Side-chain replacements in a minibinder against rat glutathione S-transferase alpha-5

The starting design is a minibinder of 67 residues whose three helices lie against the C-terminal domain of rat glutathione S-transferase alpha-5. All structures and effects on binding described here come from computation, and none from experiment.

Target sequence: DMKERALIDMYAEGVADLELMVLYYPYMPPGEKEASLAKIKDKARNRYFPAYEKVLKSHGQDYLVGNKLSRADVSLVELLYHVEEMDPGIVDNFPLLKALRTRVSNLPTVKKFLQPGSQRKPF

Starting design: SEQEAFERAFEFALLSALLLKEDDGLSEEETREYIRKKYEKRARFARKFGVPVPSFEEVWAEYLRFR

Here is the predicted structure of the unmutated complex.
């Protein structure tokens, strides 16, 4: 569906600027890290997560587009994992995002990858 | 540390690839290209700041271990 593809692309790209800030954060000079962290948390809490929560609320379905998992959900959940490490509990204010994150986390391969004691290779 | 942050970024990239493979119906070759794109972005960041990076093939092999 051409309309669904356009929505998927839009939602997947919608997290890109915040994701770049998150990826860049560990490399910042120590004197800049505190301000950057605060900015990331503020953007997530007040702009990005509310926008995606509204999308899920608007149709009541389990995923952002088409009632099935897509690149849009994957991009959002990756961001959720990162931001939760920076601000534990942030998704408690966004129950639909929390449910989406949990739903994705319980997929068999993802669950195996994330479980404690997984032998993921540190690079 | 910067190395630990780099490693975590690859972990999230691998997680994303595993997710897409499970539910999006991507072929193995499409999944490999998806991982390549994420690898290049992250490796570029790491090299810019002088952090050693694994080869793409090492990252791909790690994906295959969890597939």

The binder's first helix runs across a target surface that includes Val74, Glu78, Tyr81, Val110 and Phe113. Its second helix meets the target's Leu23, Tyr24 and Tyr27, and its third lies beside the target's terminal loop, from Gln119 to Phe123. Each round alters the incumbent, meaning the best design so far.

Round 1. Does F45I improve binding, or is it a liability? Prediction: it improves binding greatly, and the variant becomes the incumbent. In the binder's second helix, Phe45 rests against the target's Leu20, Leu23, Tyr24 and Tyr27, and Ile45 keeps all but Leu20. Nearby, binder Lys48 gains a hydrogen bond to target Tyr24. The smaller, branched side chain may let the helix settle more comfortably on this hydrophobic patch.

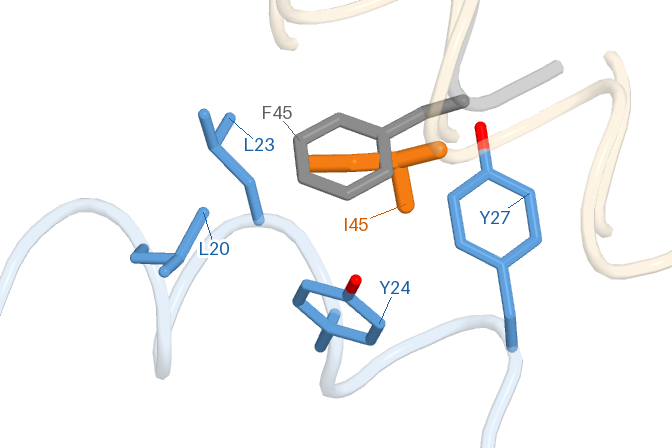
F45I beside target Leu20, Leu23, Tyr24 and Tyr27, with the old side chain gray, the new one orange and target residues blue. Each close-up shows one of several predicted models, with close polar atoms joined by dashes; the description keeps to bonds found in a majority of the models.

Round 2. Does binding rise after L19D/E22V? Prediction: no, it falls steeply. In the incumbent's first helix, Leu19 sits among target Val74, Thr109 and Val110, while binder Glu22 hydrogen-bonds to that same threonine. The variant cannot be placed reliably on the target, so its contacts are unknown. Burying a carboxylate and removing a hydrogen bond could both be costly, but their effects cannot be separated here.

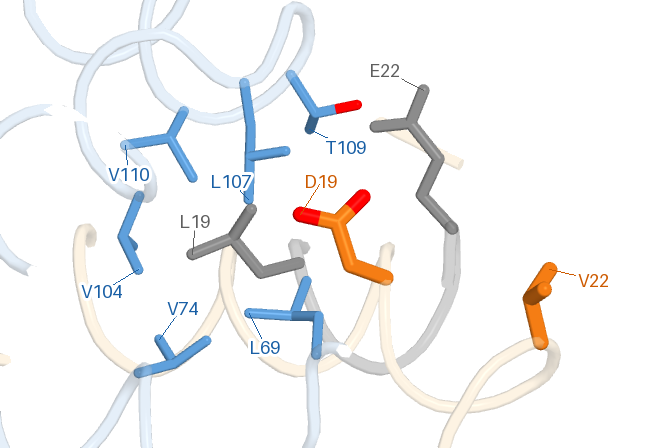
L19D/E22V with target residues including Val74, Thr109 and Val110.

Round 3. Is the design a worse binder than the incumbent after A46L? Prediction: yes, it binds far worse. Alanine and leucine at this second-helix position both touch target Tyr27. Elsewhere, some contacts form while binder Glu2 leaves that tyrosine and binder Lys38 loses a salt bridge to target Glu19. Perhaps the space is too tight for leucine, so that the binder has to shift.

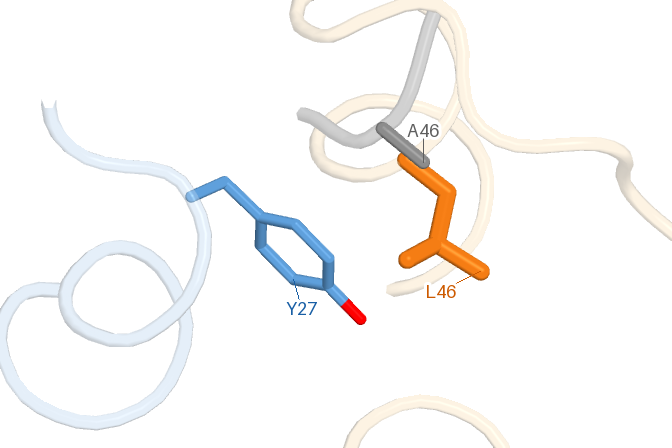
A46L beside target Tyr27.

Round 4. Is E2G something we would regret ordering? Prediction: not really; binding is about unchanged, and the incumbent stays. Near the binder's amino terminus, Glu2 leans on target Tyr27, which glycine only grazes. However, binder Ala5 now touches that tyrosine and binder Phe6 gains a backbone hydrogen bond with it, which may make up for the missing side chain.

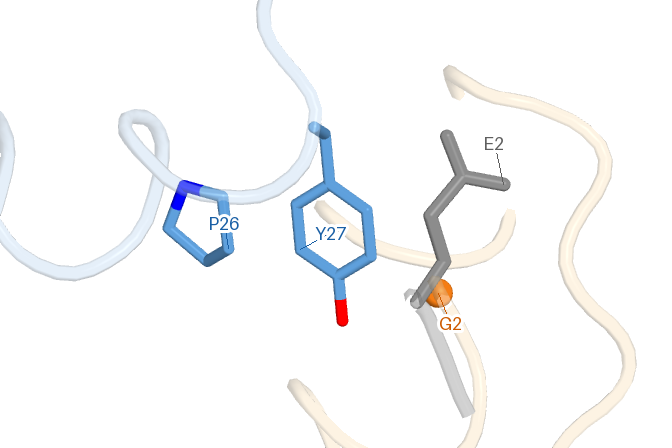
E2G beside target Pro26 and Tyr27.

Round 5. Would the E11I variant bind less well than the incumbent? Prediction: yes, less well. Glu11, in the binder's first helix, touches target Phe113 and forms a salt bridge with target Arg120. Isoleucine reaches both residues but has no charge to pair with the arginine. Hydrophobic contact seems a poor substitute for the salt bridge in this setting.

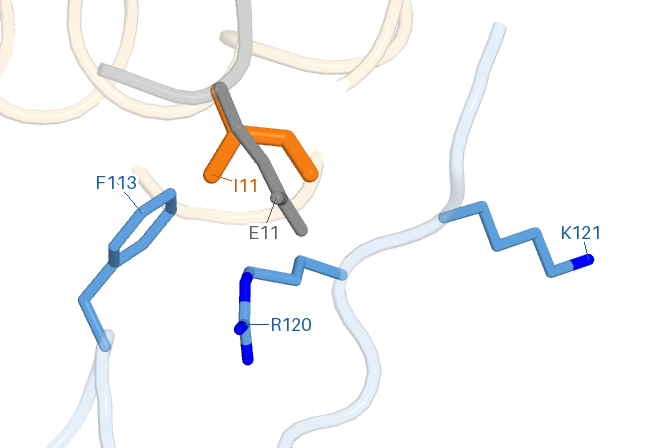
E11I with target Phe113, Arg120 and Lys121.

Round 6. In which direction, if any, does binding move with F12T/I45F? Prediction: downward, by a large margin. The binder's Phe12, in the first helix, spans target Glu78, Tyr81, His82 and Glu85, whereas threonine reaches only Glu78, to which it hydrogen-bonds. Binder Phe45 regains target Leu20, but it also undoes the favorable replacement of round 1, so the threonine's share of the decline is uncertain.

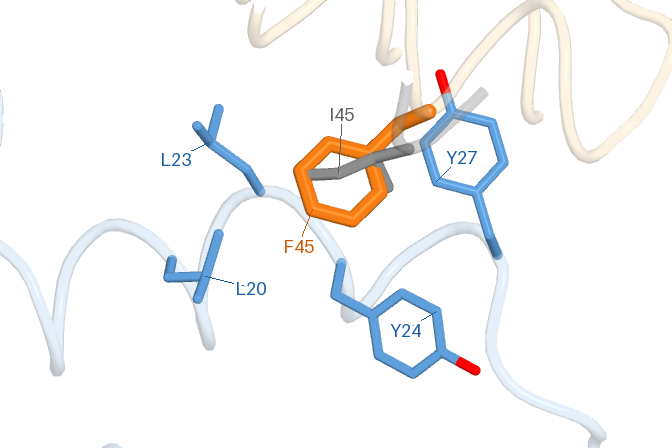
I45F with target Leu20, Leu23, Tyr24 and Tyr27.

Round 7. Does E11W help binding, or is it a liability? Prediction: it is a liability. Tryptophan lies against the target's Phe113, Arg120 and Lys121, but the salt bridge from binder Glu11 to target Arg120 is gone. As with isoleucine, the added nonpolar surface apparently fails to repay the loss of the charge.

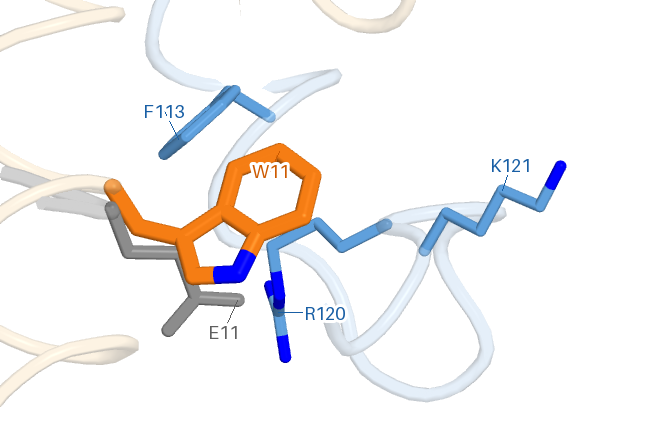
E11W with target Phe113, Arg120 and Lys121.

Round 8. Does binding rise after R42K? Prediction: no, it falls. From the binder's second helix, Arg42 forms salt bridges with both Glu19 and Glu78 of the target and rests on its Leu23. Lysine keeps the latter two partners but lets go of Glu19. The charge is the same, so the likely difference is shape: arginine's broad guanidinium group can engage two carboxylates more readily than a single amino group can.

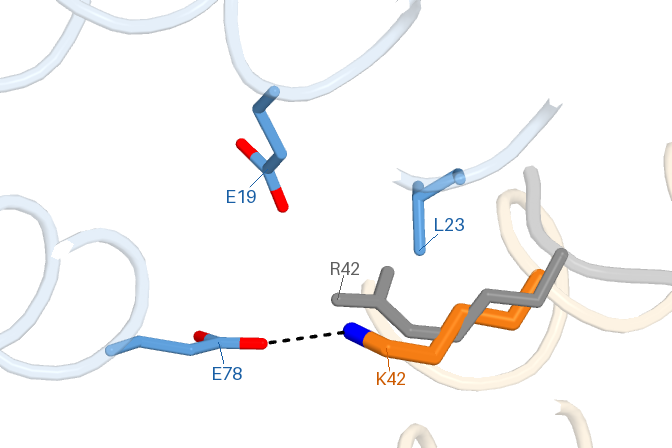
R42K with target Glu19, Leu23 and Glu78.

Round 9. Does E2I/L18H leave a worse binder than the incumbent? Prediction: yes, it binds worse. Binder Ile2 touches target Tyr27, as the glutamate does. Farther along the first helix, Leu18 lies against target Phe113, while histidine leaves that ring and merely brushes target Thr109. Binder Leu14 also parts from the ring. The lost hydrophobic contact is a reasonable suspect, though neither replacement is tested alone.

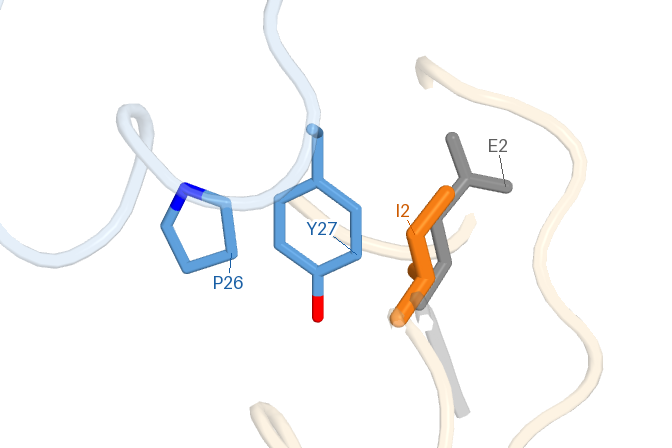
E2I beside target Pro26 and Tyr27.

Round 10. Would we regret ordering L14E? Prediction: probably; binding gets worse. Leu14, in the binder's first helix, touches target Phe113, whereas glutamate forms a salt bridge with target Arg120. Binder Leu18 also slips off the phenylalanine. A new ion pair looks attractive, but here it seems to be worth less than nonpolar cover for the aromatic ring.

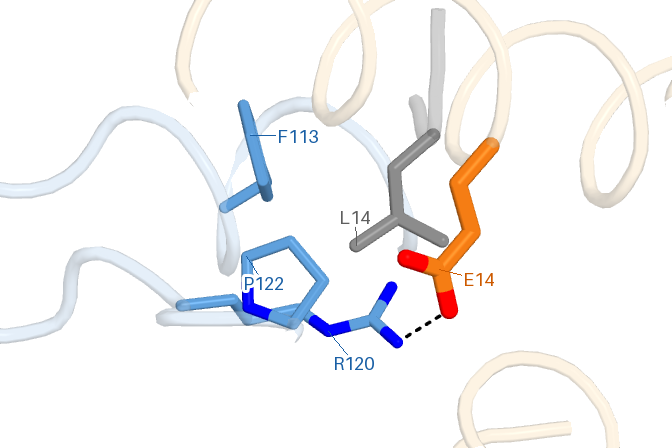
L14E with target Phe113, Arg120 and Pro122.

Round 11. Would the F49W/F66H variant bind less well than the incumbent? Prediction: yes, less well. In the binder's second helix, Phe49 meets target Tyr24 and Tyr27. Tryptophan trades Tyr24 for target Pro29, and binder Lys48 loses its hydrogen bond to Tyr24 too. In the third helix, His66 keeps the phenylalanine's contacts with target Phe113, Gln119 and Arg120 and adds a hydrogen bond to the Gln119 backbone. The losses cluster around binder position 49, but either replacement could contribute.

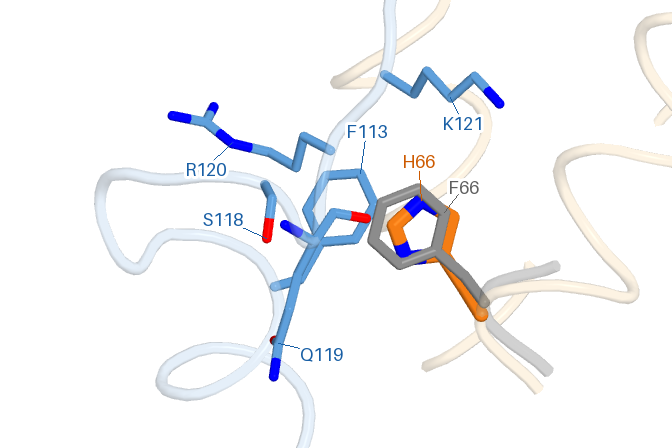
F66H with target residues including Phe113, Gln119 and Arg120.

Round 12. Which way, if at all, does E11P move binding? Prediction: downward; binding deteriorates. Proline touches target Phe113 and Arg120 without the glutamate's salt bridge, and binder Leu14 and Leu18 both come away from Phe113. Proline may also distort the first helix, although the missing charge is what all three replacements at this position share.

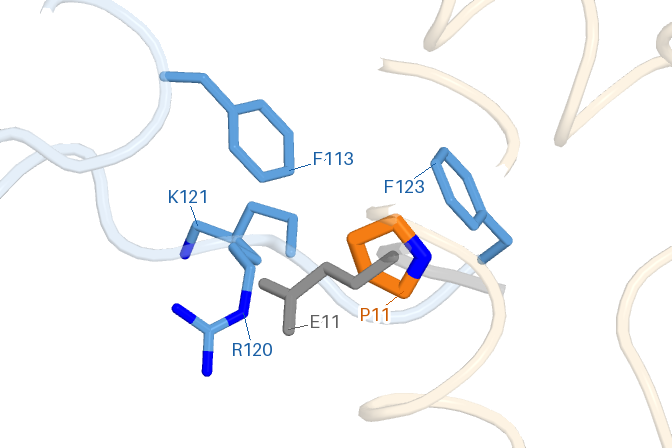
E11P with target Phe113, Arg120, Lys121 and Phe123.

Round 13. Does F12Q improve binding, or is it a liability? Prediction: it is a liability. Glutamine stays in touch with target Glu78 and His82 and hydrogen-bonds to the histidine, but gives up the phenylalanine's contacts with target Tyr81 and Glu85. Binder Lys38 and Lys41 also lose salt bridges to target Glu19. As with threonine, a hydrogen bond comes at the expense of contact with Tyr81, which suggests that this site prefers a nonpolar partner.

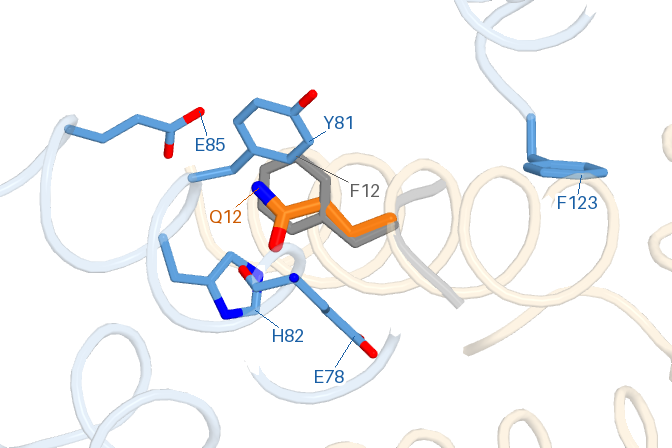
F12Q with target residues including Glu78, Tyr81, His82 and Glu85.

Round 14. Does binding rise after F12L? Prediction: yes, it rises sharply, and F12L joins F45I in the incumbent. Leucine keeps the contacts with target Glu78, Tyr81 and His82 and exchanges target Glu85 for Phe123. Meanwhile, the hydrogen bond to target Thr109 passes from binder Glu22 to Asp23. Unlike the polar replacements, leucine preserves the hydrophobic contact with Tyr81, and it may fit the space better than a rigid ring does.

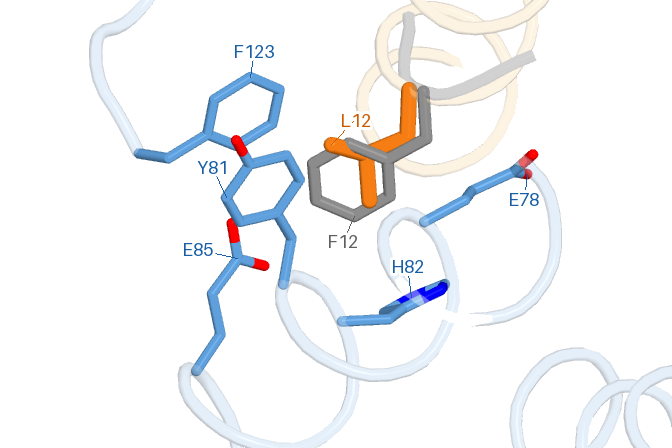
F12L with target Glu78, Tyr81, His82, Glu85 and Phe123.

Round 15. Is the design a worse binder than this incumbent after L18N? Prediction: yes, it binds much worse. The binder's Leu18 rests on target Phe113, whereas asparagine lies against target Thr109 instead. Histidine leaves the same ring in round 9, and this single replacement strengthens the inference that position 18 needs a hydrophobic side chain.

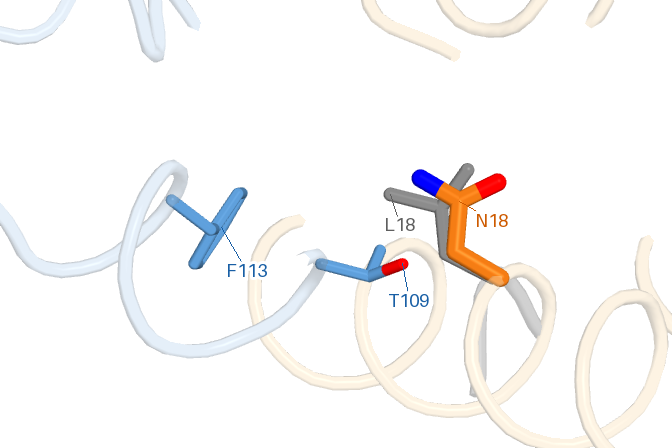
L18N beside target Thr109 and Phe113.

Round 16. Is D23I/F66R an order we would regret? Prediction: no, it improves binding, and both replacements enter the incumbent. At the end of the binder's first helix, Ile23 gives up the aspartate's hydrogen bond to target Thr109 but offers target Leu69 a nonpolar neighbor. Binder Phe66 touches target Phe113 and Arg120, whereas Arg66 lies along target Pro122 and Phe123 and hydrogen-bonds to the backbone of Lys121 and Phe123. Binder Phe10 also gains contact with that proline. The benefit could come from the hydrophobic match, the new hold on the loop, or both.

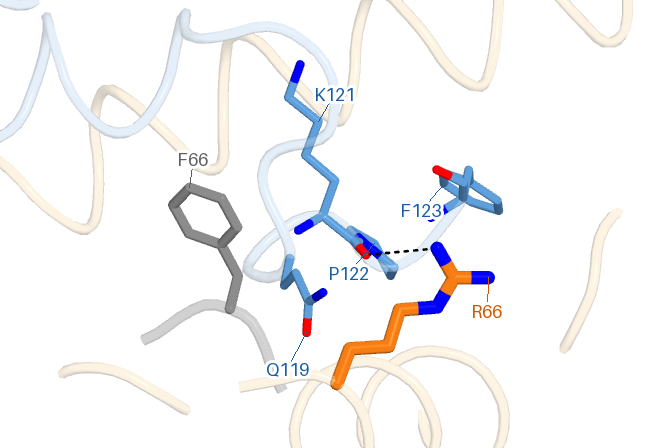
F66R with target Gln119, Lys121, Pro122 and Phe123, the old binder laid onto the new pose.

Round 17. Would the I45L/F49I variant bind less well than the incumbent? Prediction: yes, far less well. Binder Leu45 touches the same target residues as isoleucine: Leu23, Tyr24 and Tyr27. Binder Ile49 keeps Tyr27 but loses the phenylalanine's contact with Tyr24, and across the interface binder Phe10 and Leu14 part from target Pro122. Modest changes of shape on the second helix may shift the whole binder, though the contacts do not show which replacement is responsible.

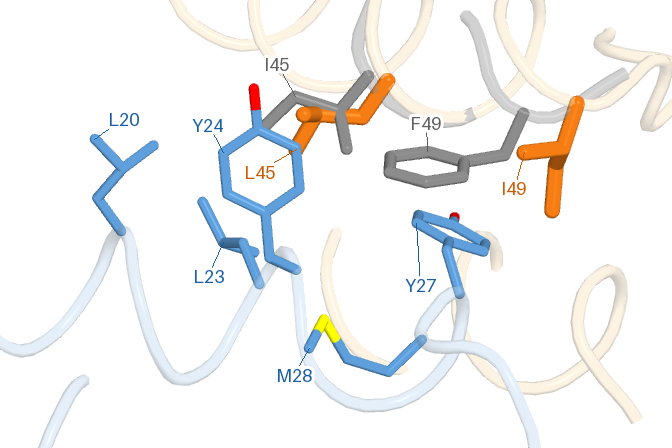
I45L/F49I with target residues including Leu23, Tyr24 and Tyr27.

The best design overall is the one from round 16, which carries F12L/D23I/F45I/F66R and is predicted to bind far better than the start, with a confidently modelled interface.

Final design: SEQEAFERAFELALLSALLLKEIDGLSEEETREYIRKKYEKRARIARKFGVPVPSFEEVWAEYLRRR

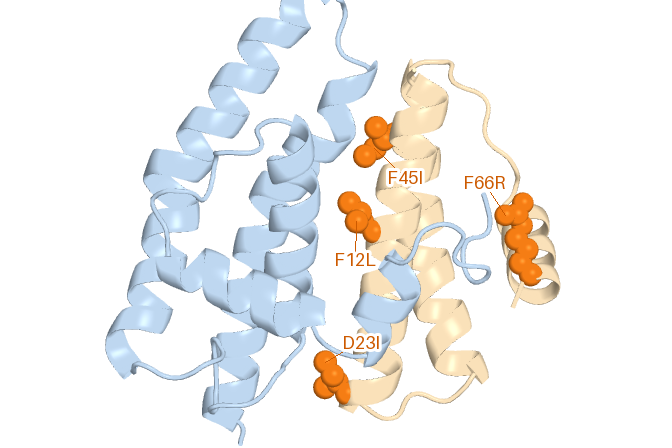
The whole final complex, with the target pale blue, the binder pale orange and the side chains of F12L/D23I/F45I/F66R as orange spheres.

What, then, does this target want from a binder? The predictions favor a row of leucines on the first helix: Leu12 against target Tyr81 and His82, Leu14 and Leu18 against target Phe113, and probably Leu19 against target Val74 and Val110. Every variant that puts a polar or charged residue at one of these positions is predicted to bind worse, even when it gains a hydrogen bond or salt bridge. Binder Leu15 and Leu20 extend this face in the model but are untested. Glutamate is favored over isoleucine, tryptophan and proline at binder position 11, although its salt bridge is absent from the final model.

On the second helix, the predictions favor arginine over lysine at position 42, facing target Glu78, and a close fit against the target's Leu23, Tyr24 and Tyr27. That fit comes from isoleucine at 45, a small alanine at 46 and, on the evidence of paired replacements only, phenylalanine at 49. Extra bulk at 45 or 46 is best avoided. At the edges of the interface, the predictions favor two residues taken together: a nonpolar Ile23 beside target Leu69, and Arg66 donating hydrogen bonds to the backbone of the target's terminal loop.